A protein surface that sets greasy side chains beside polar loops poses two chemical problems at once: a binder must cover the nonpolar groups, and it must compensate any polar group that it deprives of water. Such a site, on a blue (type 1) copper domain-containing protein from Sphingomonadales, was the target of an 89-residue minibinder.

Target sequence: MADAQVVEVELSNFDFTPSTIRLDADKAYALHIVNTASGGHDFTAPEFFAASRVAPEDVASVRDGQVELGGGQTATIHLVPSAGTFSLICTHTGHALLGMKGTIVVS

Starting binder: SLERRIVRQVADVLEEVAEVISPRVARELFEAIRYLRNGEYDRAAEKFKAIAEELRRQGGKYKNTANFLEMLYEQLKKGGALALLNIFQ

In silico complex, binder last:
Amino acid sequence: MADAQVVEVELSNFDFTPSTIRLDADKAYALHIVNTASGGHDFTAPEFFAASRVAPEDVASVRDGQVELGGGQTATIHLVPSAGTFSLICTHTGHALLGMKGTIVVS
Amino acid sequence: SLERRIVRQVADVLEEVAEVISPRVARELFEAIRYLRNGEYDRAAEKFKAIAEELRRQGGKYKNTANFLEMLYEQLKKGGALALLNIFQ
């Protein structure tokens, strides 16, 4: 049953697009993360992932609340999120200072 | 060495920055990166400050980049390459 709504997030130098990700609580999503840059980026949101039910097949892709992507790579994480407001950053050296931050709002 | 590692890390980030600014400003940034890699820290710092001022004139789109370059300028003037560690702590 691939009924999950797709939510696309682009990683670039130095942005998450969209920078505010809005989800409905208790709804199933396919979080499709795309790194369009030539260098590596990550999608780091440990509280968001901890508050989500991540599909068993995708748990290995979320290491310590982080999805790491080399240049041009993608990942899809199937999850059901709980309500809350969560921080999102890239932890690569300097990237958050350069503006690579976001917010996930689940309501 | 620690100095060589921090210089490499900062230079690598700056090359990523060069991908998202205009070719003219990117050329200036690559000159600054060359000074940095060669240990010419005062010259690199002055270039970072000048580029930051130029990017601020271009508007808020580059605010974070301009702030980052100004921080590089300030730390390099304060204590050379090792002072750059203060930015990432």
């Amino acid at each position: 049953m691939a009924d999950a709504q797709v939510v696309e997030v682009e990683l670039s130098n130095f942005d998450f697009t969209p920078s505010t990700i809005r989800l409905d609580a208790d709804k199933a999503y396919a979080l499709h993360i795309v790194n369009t840059a030539s260098g590596g980026h990550d999608f780091t949101a440990p509280e968001f992932f901890a508050a989500s039910r991540v599909a068993p097949e995708d748990v290995a892709s979320v290491r310590d609340g982080q999805v790491e992507l080399g240049g041009g790579q993608t990942a899809t994480i199937h999850l059901v999120p709980s309500a809350g407001t969560f921080s999102l950053i890239c932890t690569h050296t300097g990237h958050a200072l350069l503006g690579m931050k976001g917010t996930i709002v689940v309501s | 060495s620690l100095e060589r590692r921090i210089v490499r890390q900062v230079a690598d980030v700056l090359e990523e920055v060069a991908e998202v600014i205009s070719p003219r400003v990117a050329r200036e940034l690559f000159e600054a990166i060359r000074y940095l890699r060669n240990g010419e820290y005062d010259r690199a710092a002055e270039k970072f400050k000048a580029i930051a001022e130029e990017l601020r004139r271009q508007g808020g789109k580059y605010k974070n980049t301009a702030n980052f370059l100004e921080m590089l300028y300030e730390q390099l003037k304060k204590g050379g390459a090792l002072a750059l560690l203060n930015i990432f702590q």

At the start, binder helix 1 lay against target N13, F14, S38, T93, H95 and L98. Helix 4 met target L98 and G99, while the binder's loop residue F88 rested on target T93, G94 and L97. Each variant was built on, and compared with, the best design so far, termed the incumbent. All structures and outcomes described here were predicted by computation, and none was tested at the bench.

## Variant 1: T65I and K78R

Under T65I and K78R, predicted affinity for the target went up. Binder residue 65, in helix 4, only grazed target L98 before and after, and residue 78 made no stable contact in either form. The neighbouring binder N64, however, gained a hydrogen bond to the backbone of target L98. That bond may explain the gain, although neither replacement could be credited alone. Both were carried forward.

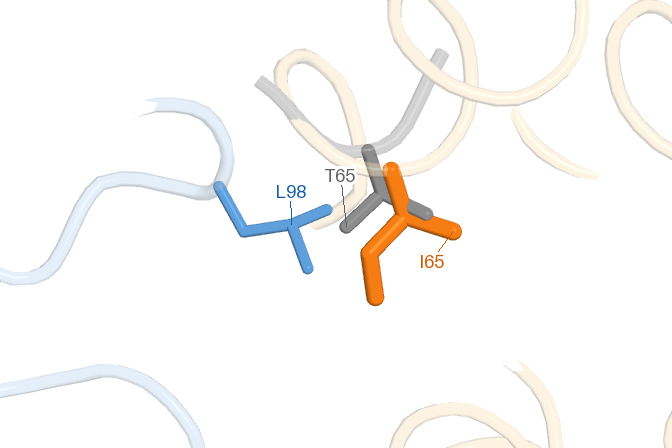
T65I is shown near target L98, with the old side chain gray, the new one orange and the target blue. Each close-up shows one of several predicted models, with close polar atoms joined by dashes; the discussion ignores those that don't recur across predictions.

## Variant 2: V20H

When V20H was made, the binder was predicted to bind far worse. The helix 1 valine had rested against target N13, whereas histidine lay on target F14 in a shifted pose. Binder K63 gained a salt bridge with target D15, but binder E16 lost its contacts with target N13 and F14. The imidazole ring probably did not fit the original arrangement.

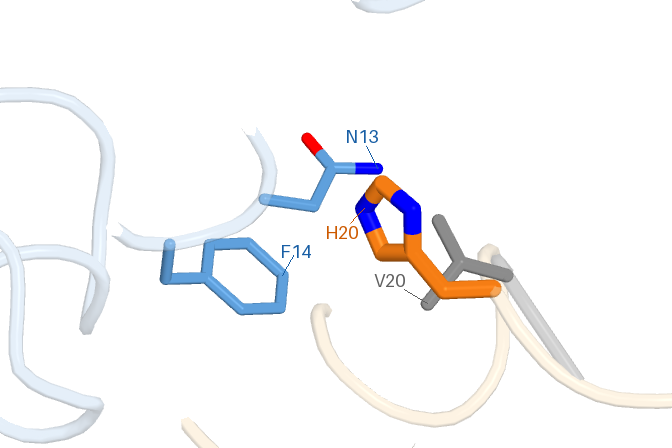
V20H is shown with target N13 and F14, the old binder superposed on the new pose.

## Variant 3: V20T and I51V

V20T and I51V on the binder brought computed binding below the incumbent's. Threonine still met target N13, and binder residue 51, in helix 3, had no persistent target contact either way. The contacts did not explain the loss; added polarity at position 20 or altered packing within the binder might have been responsible.

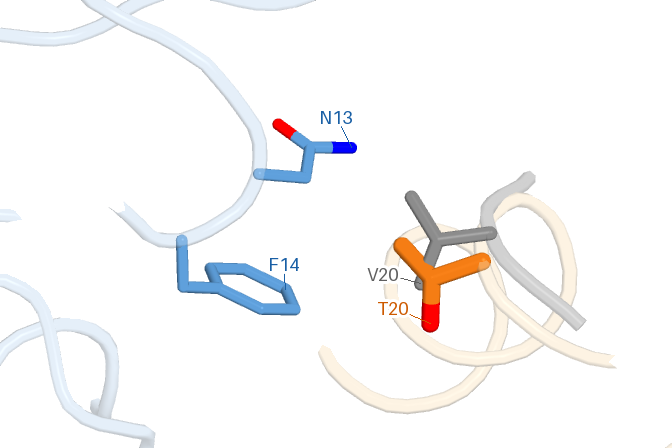
V20T is shown beside target N13 and F14.

## Variant 4: E19L and V20S

Relative to the incumbent, E19L with V20S made the modelled interaction far weaker. Binder E19, in helix 1, had formed hydrogen bonds to target N13 and S38, which leucine merely brushed. Serine exchanged the valine's packing for a hydrogen bond to the backbone of target N13. Losing the carboxylate's bonds was a plausible cause, but the replacements were not separated.

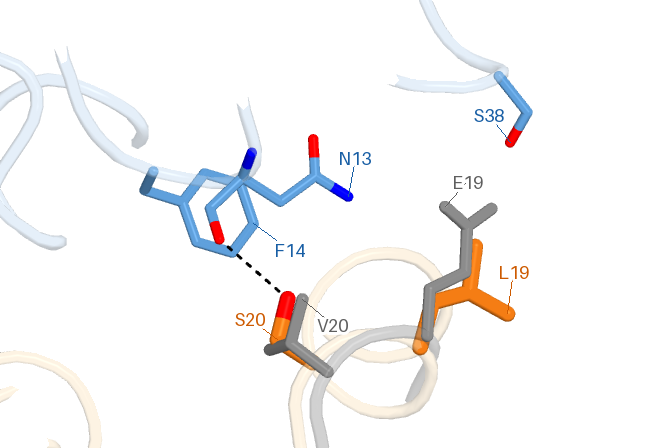
E19L and V20S are shown with target N13, F14 and S38.

## Variant 5: V13W

Predicted engagement of the target by the V13W variant waned sharply. Binder V13, in helix 1, had sat against target T93. With tryptophan, the complex could not be modelled reliably, so crowding by the large indole ring remained only an inference.

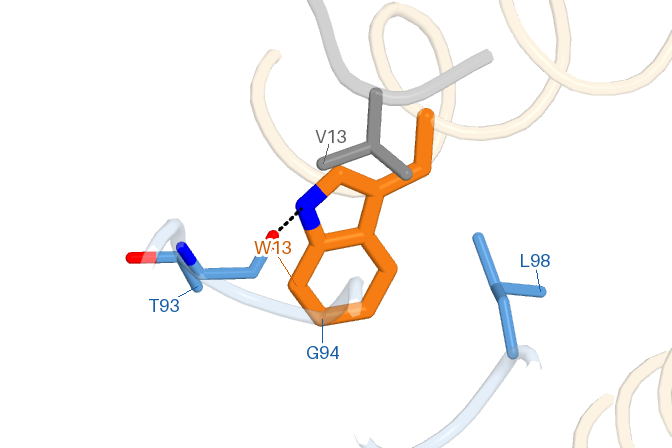
V13W is shown with target T93, G94 and L98.

## Variant 6: Q9D

Variant Q9D behaved in the predictions as an improved binder and became the incumbent. Both glutamine and aspartate at this helix 1 position made only glancing contact with target T93. The contacts therefore offered no explanation, although the added negative charge may have acted over a longer range.

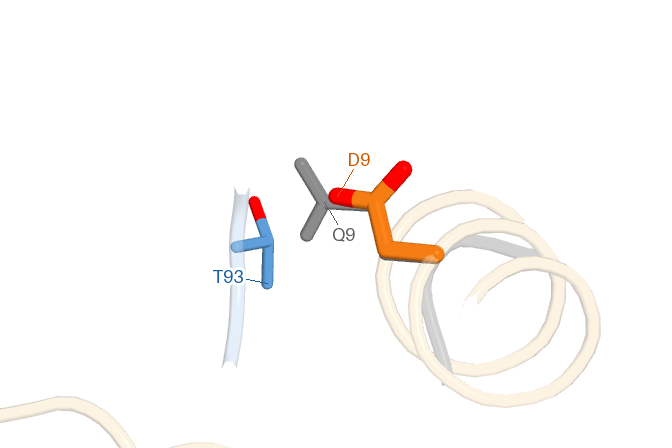
Q9D is shown near target T93.

## Variant 7: D9S

Under D9S, computed affinity fell steeply. Serine lost even the aspartate's light contact with target T93, and the binder changed position. Its V13 and V17 gained packing on target L98, but its E16 and V17 left target F14, and E16 lost its backbone hydrogen bond to target N13. Since aspartate outperformed both glutamine and serine, its charge seemed more relevant than its short length.

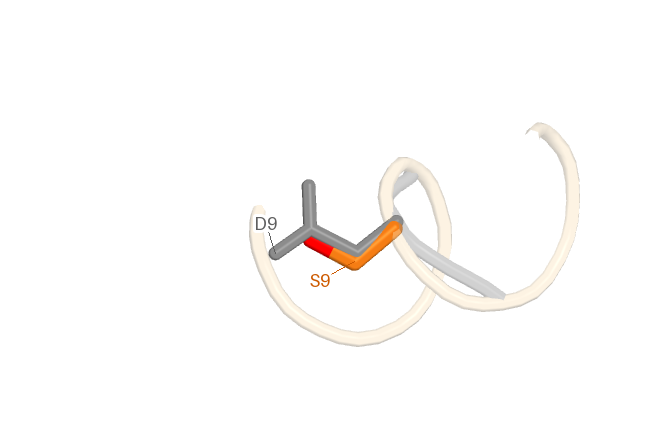
D9S is shown with the old binder overlaid on the new pose, no target residue being near enough to draw.

## Variant 8: E16S

With E16S made, the binder was expected to bind about equally well, and the incumbent was retained. Serine kept this helix 1 position's backbone hydrogen bond to target N13 and its packing on target F14, but lost the hydrogen bond to target H95. New packing, by binder D9 on target T93 and binder V13 on target F14 and H95, may have compensated.

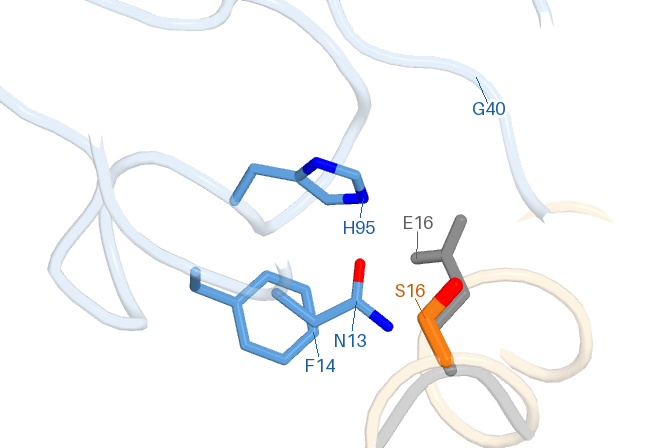
E16S is shown among target N13, F14, G40 and H95.

## Variant 9: V13T

V13T on the binder raised predicted binding and was carried forward. In the incumbent, valine had only skimmed target F14, T93 and L98. Threonine, similar in shape but bearing a hydroxyl, formed a hydrogen bond to the backbone of target T93. Binder D9 also settled against target T93, and binder V17 and I65 against target L98, while binder M71 drew back from target L97. The benefit probably came from satisfying a polar loop group without adding bulk.

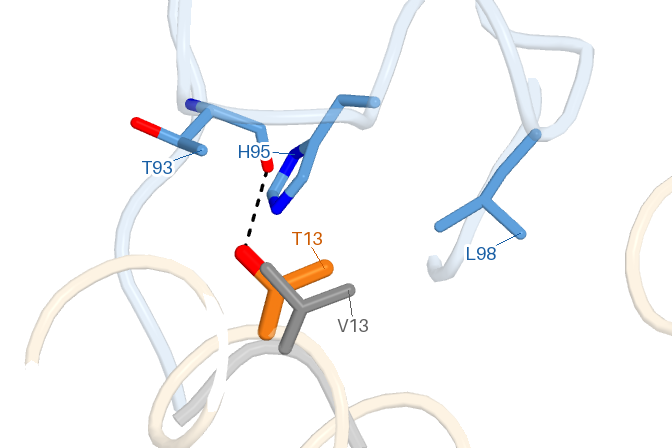
V13T is shown with target T93, H95 and L98.

## Variant 10: M71I

Relative to the incumbent, M71I left the modelled interaction about as strong, and it was not adopted. The helix 4 methionine's marginal contact with target L97 disappeared, as did the packing of binder I65 on target L98. Neither contact appeared to contribute much.

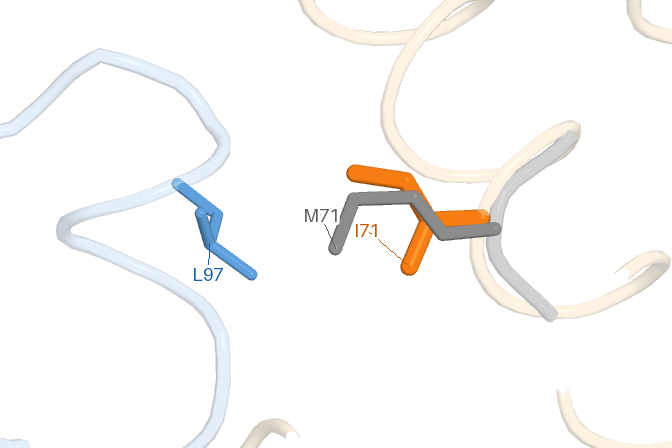
M71I is shown near target L97.

## Variant 11: N64I and I65V

Predicted engagement by the variant carrying N64I and I65V persisted essentially unchanged, so the incumbent stood. Binder I64 still lay against target L98 but could not supply the asparagine's hydrogen bond, and the shorter binder V65 scarcely reached that leucine. Nonpolar contact from position 64 may have offset these losses.

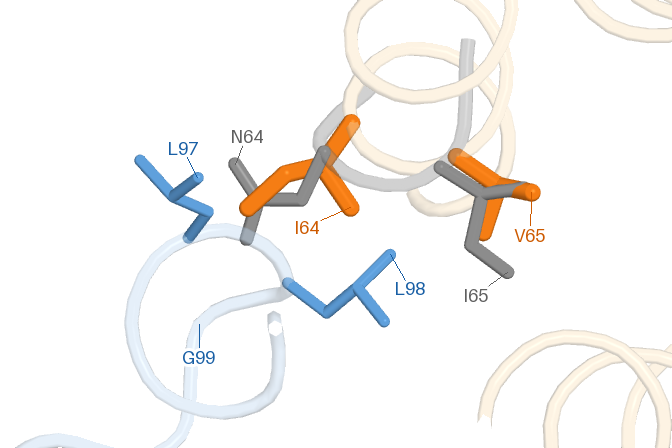
N64I and I65V are shown with target L97, L98 and G99.

## Variant 12: T13H

Variant T13H behaved in the predictions as a severely compromised binder. The replacement removed the hydroxyl that had bonded to the backbone of target T93, and no dependable binding geometry emerged. Together with the tryptophan result, this suggested that binder position 13 had no room for a ring, even one able to form hydrogen bonds.

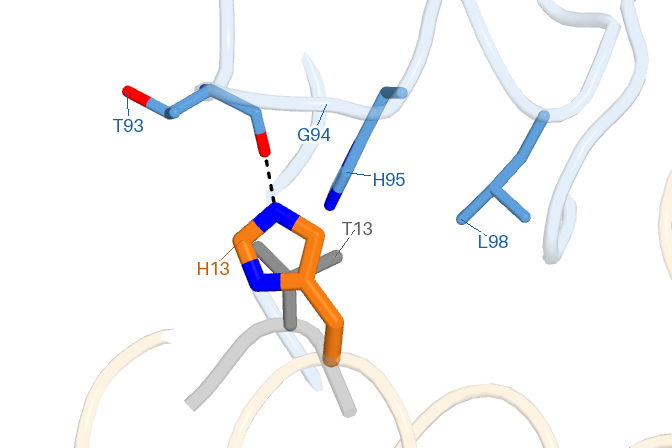
T13H is shown with target T93, G94, H95 and L98.

## Variant 13: D9H and E16F

Under D9H and E16F, predicted affinity dropped greatly. Histidine preserved the packing on target T93 but removed the negative charge. Phenylalanine lay on target G39, abandoning the glutamate's hydrogen bonds to target N13 and H95 and its contact with target F14. Either replacement, or both, could have caused the decline.

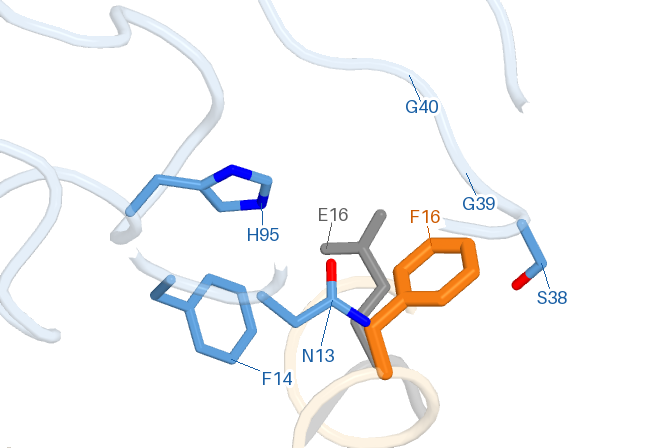
E16F is shown among target N13, F14, S38, G39, G40 and H95.

## Variant 14: I65K and F68W

Once I65K and F68W were made in helix 4, the binder was predicted to bind worse. Lysine reached target F14 as well as L98, and tryptophan covered target G94, L97 and L98, as phenylalanine had. Binder F88, however, lost contact with target L97. A charge beside nonpolar residues, or displacement of F88 by the larger ring, might account for the loss.

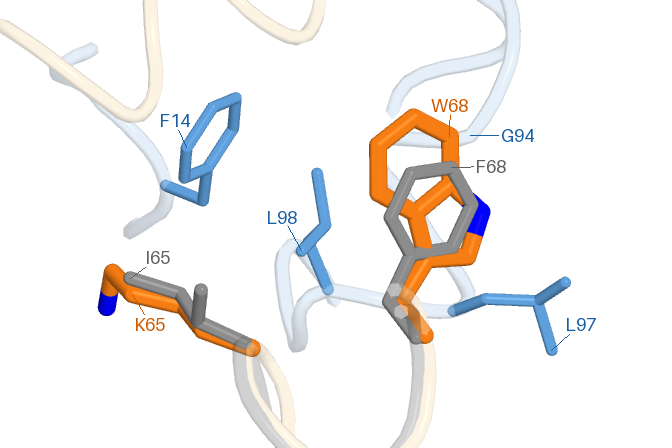
I65K and F68W are shown with target F14, G94, L97 and L98.

## Variant 15: V17F

V17F on the binder sent computed binding far below the incumbent's. Valine, in helix 1, had spanned target F14 and L98, whereas phenylalanine met only F14. New packing of binder T13 on target H95 did not make up the difference. A compact side chain apparently fitted between the two nonpolar residues better than a ring.

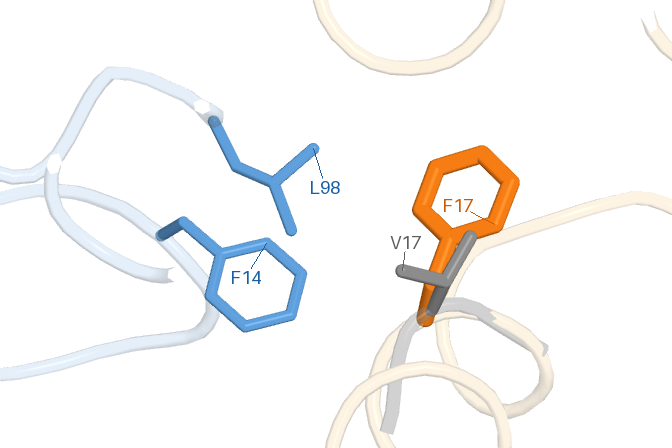
V17F is shown with target F14 and L98.

## Variant 16: N64G and F88Y

Relative to the incumbent, N64G with F88Y made the predicted interaction weaker. Glycine gave up the hydrogen bond and most of the contact with target L98. Tyrosine retained target T93 but lost G94 and L97. Binder F68 also lost target L97, although binder I87 gained contact with target T93. Poorer coverage of the target leucines, or glycine's tendency to loosen a helix, may have contributed.

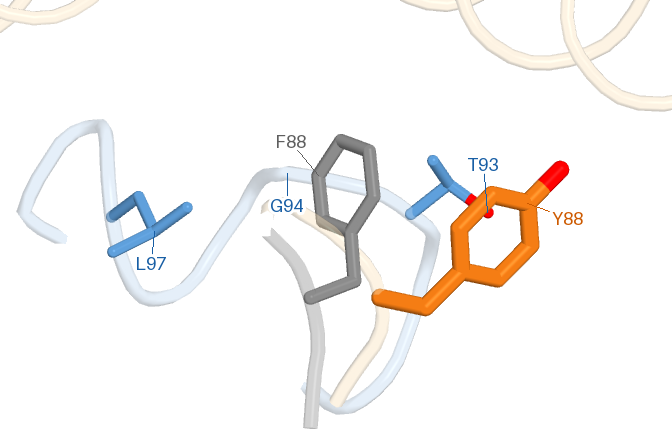
F88Y is shown with target T93, G94 and L97.

## Variant 17: V20I

Modelled engagement by the V20I variant remained about the same, and valine was kept. Isoleucine maintained the packing on target N13 and extended it to target F14. The position thus seemed to tolerate a slightly larger aliphatic side chain without profiting from it.

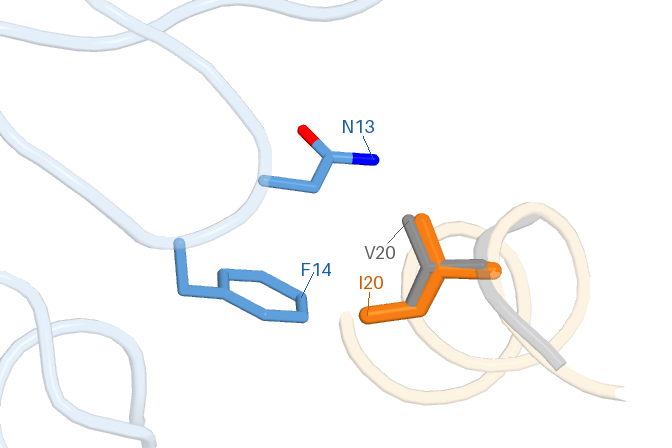
V20I is shown beside target N13 and F14.

## The resulting design and the target's preferences

The best design overall carried Q9D, V13T, T65I and K78R, and was predicted to bind far better than the starting binder.

Final binder: SLERRIVRDVADTLEEVAEVISPRVARELFEAIRYLRNGEYDRAAEKFKAIAEELRRQGGKYKNIANFLEMLYEQLKRGGALALLNIFQ

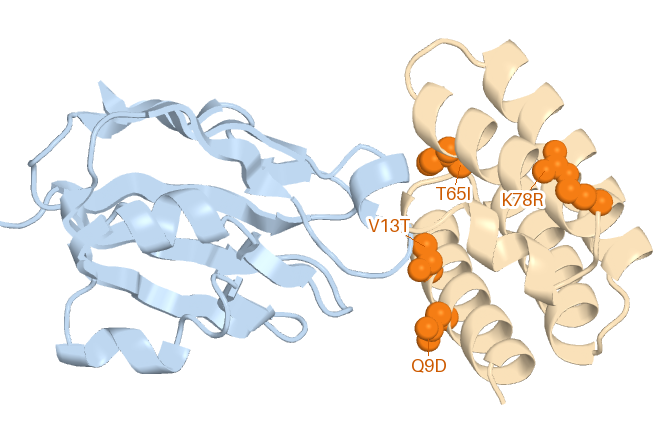
The final complex is shown with the target pale blue, the binder pale orange and the side chains that differ from the start as orange spheres.

Along binder helix 1, the predictions favored aspartate at position 9 beside target T93, and threonine at position 13 to bond with that residue's backbone. They also favored valine at position 17, between target F14 and L98, and valine or isoleucine at position 20, against target N13. Glutamate and serine served about equally at position 16, both preserving contact with target N13 and F14. Binder E19, bonded to target N13 and S38, appeared worth keeping, although it was never replaced alone.

Around target L97 and L98, the favored design retained binder F68 and F88, with N64 and I65 alongside, though isoleucine and valine did about as well at the latter two positions. This evidence came from paired replacements, as did the case against lysine at position 65 and glycine at position 64. The clearest things to avoid were rings at binder positions 13, 17 and 20, and serine in place of aspartate at position 9, each of which alone greatly weakened predicted binding.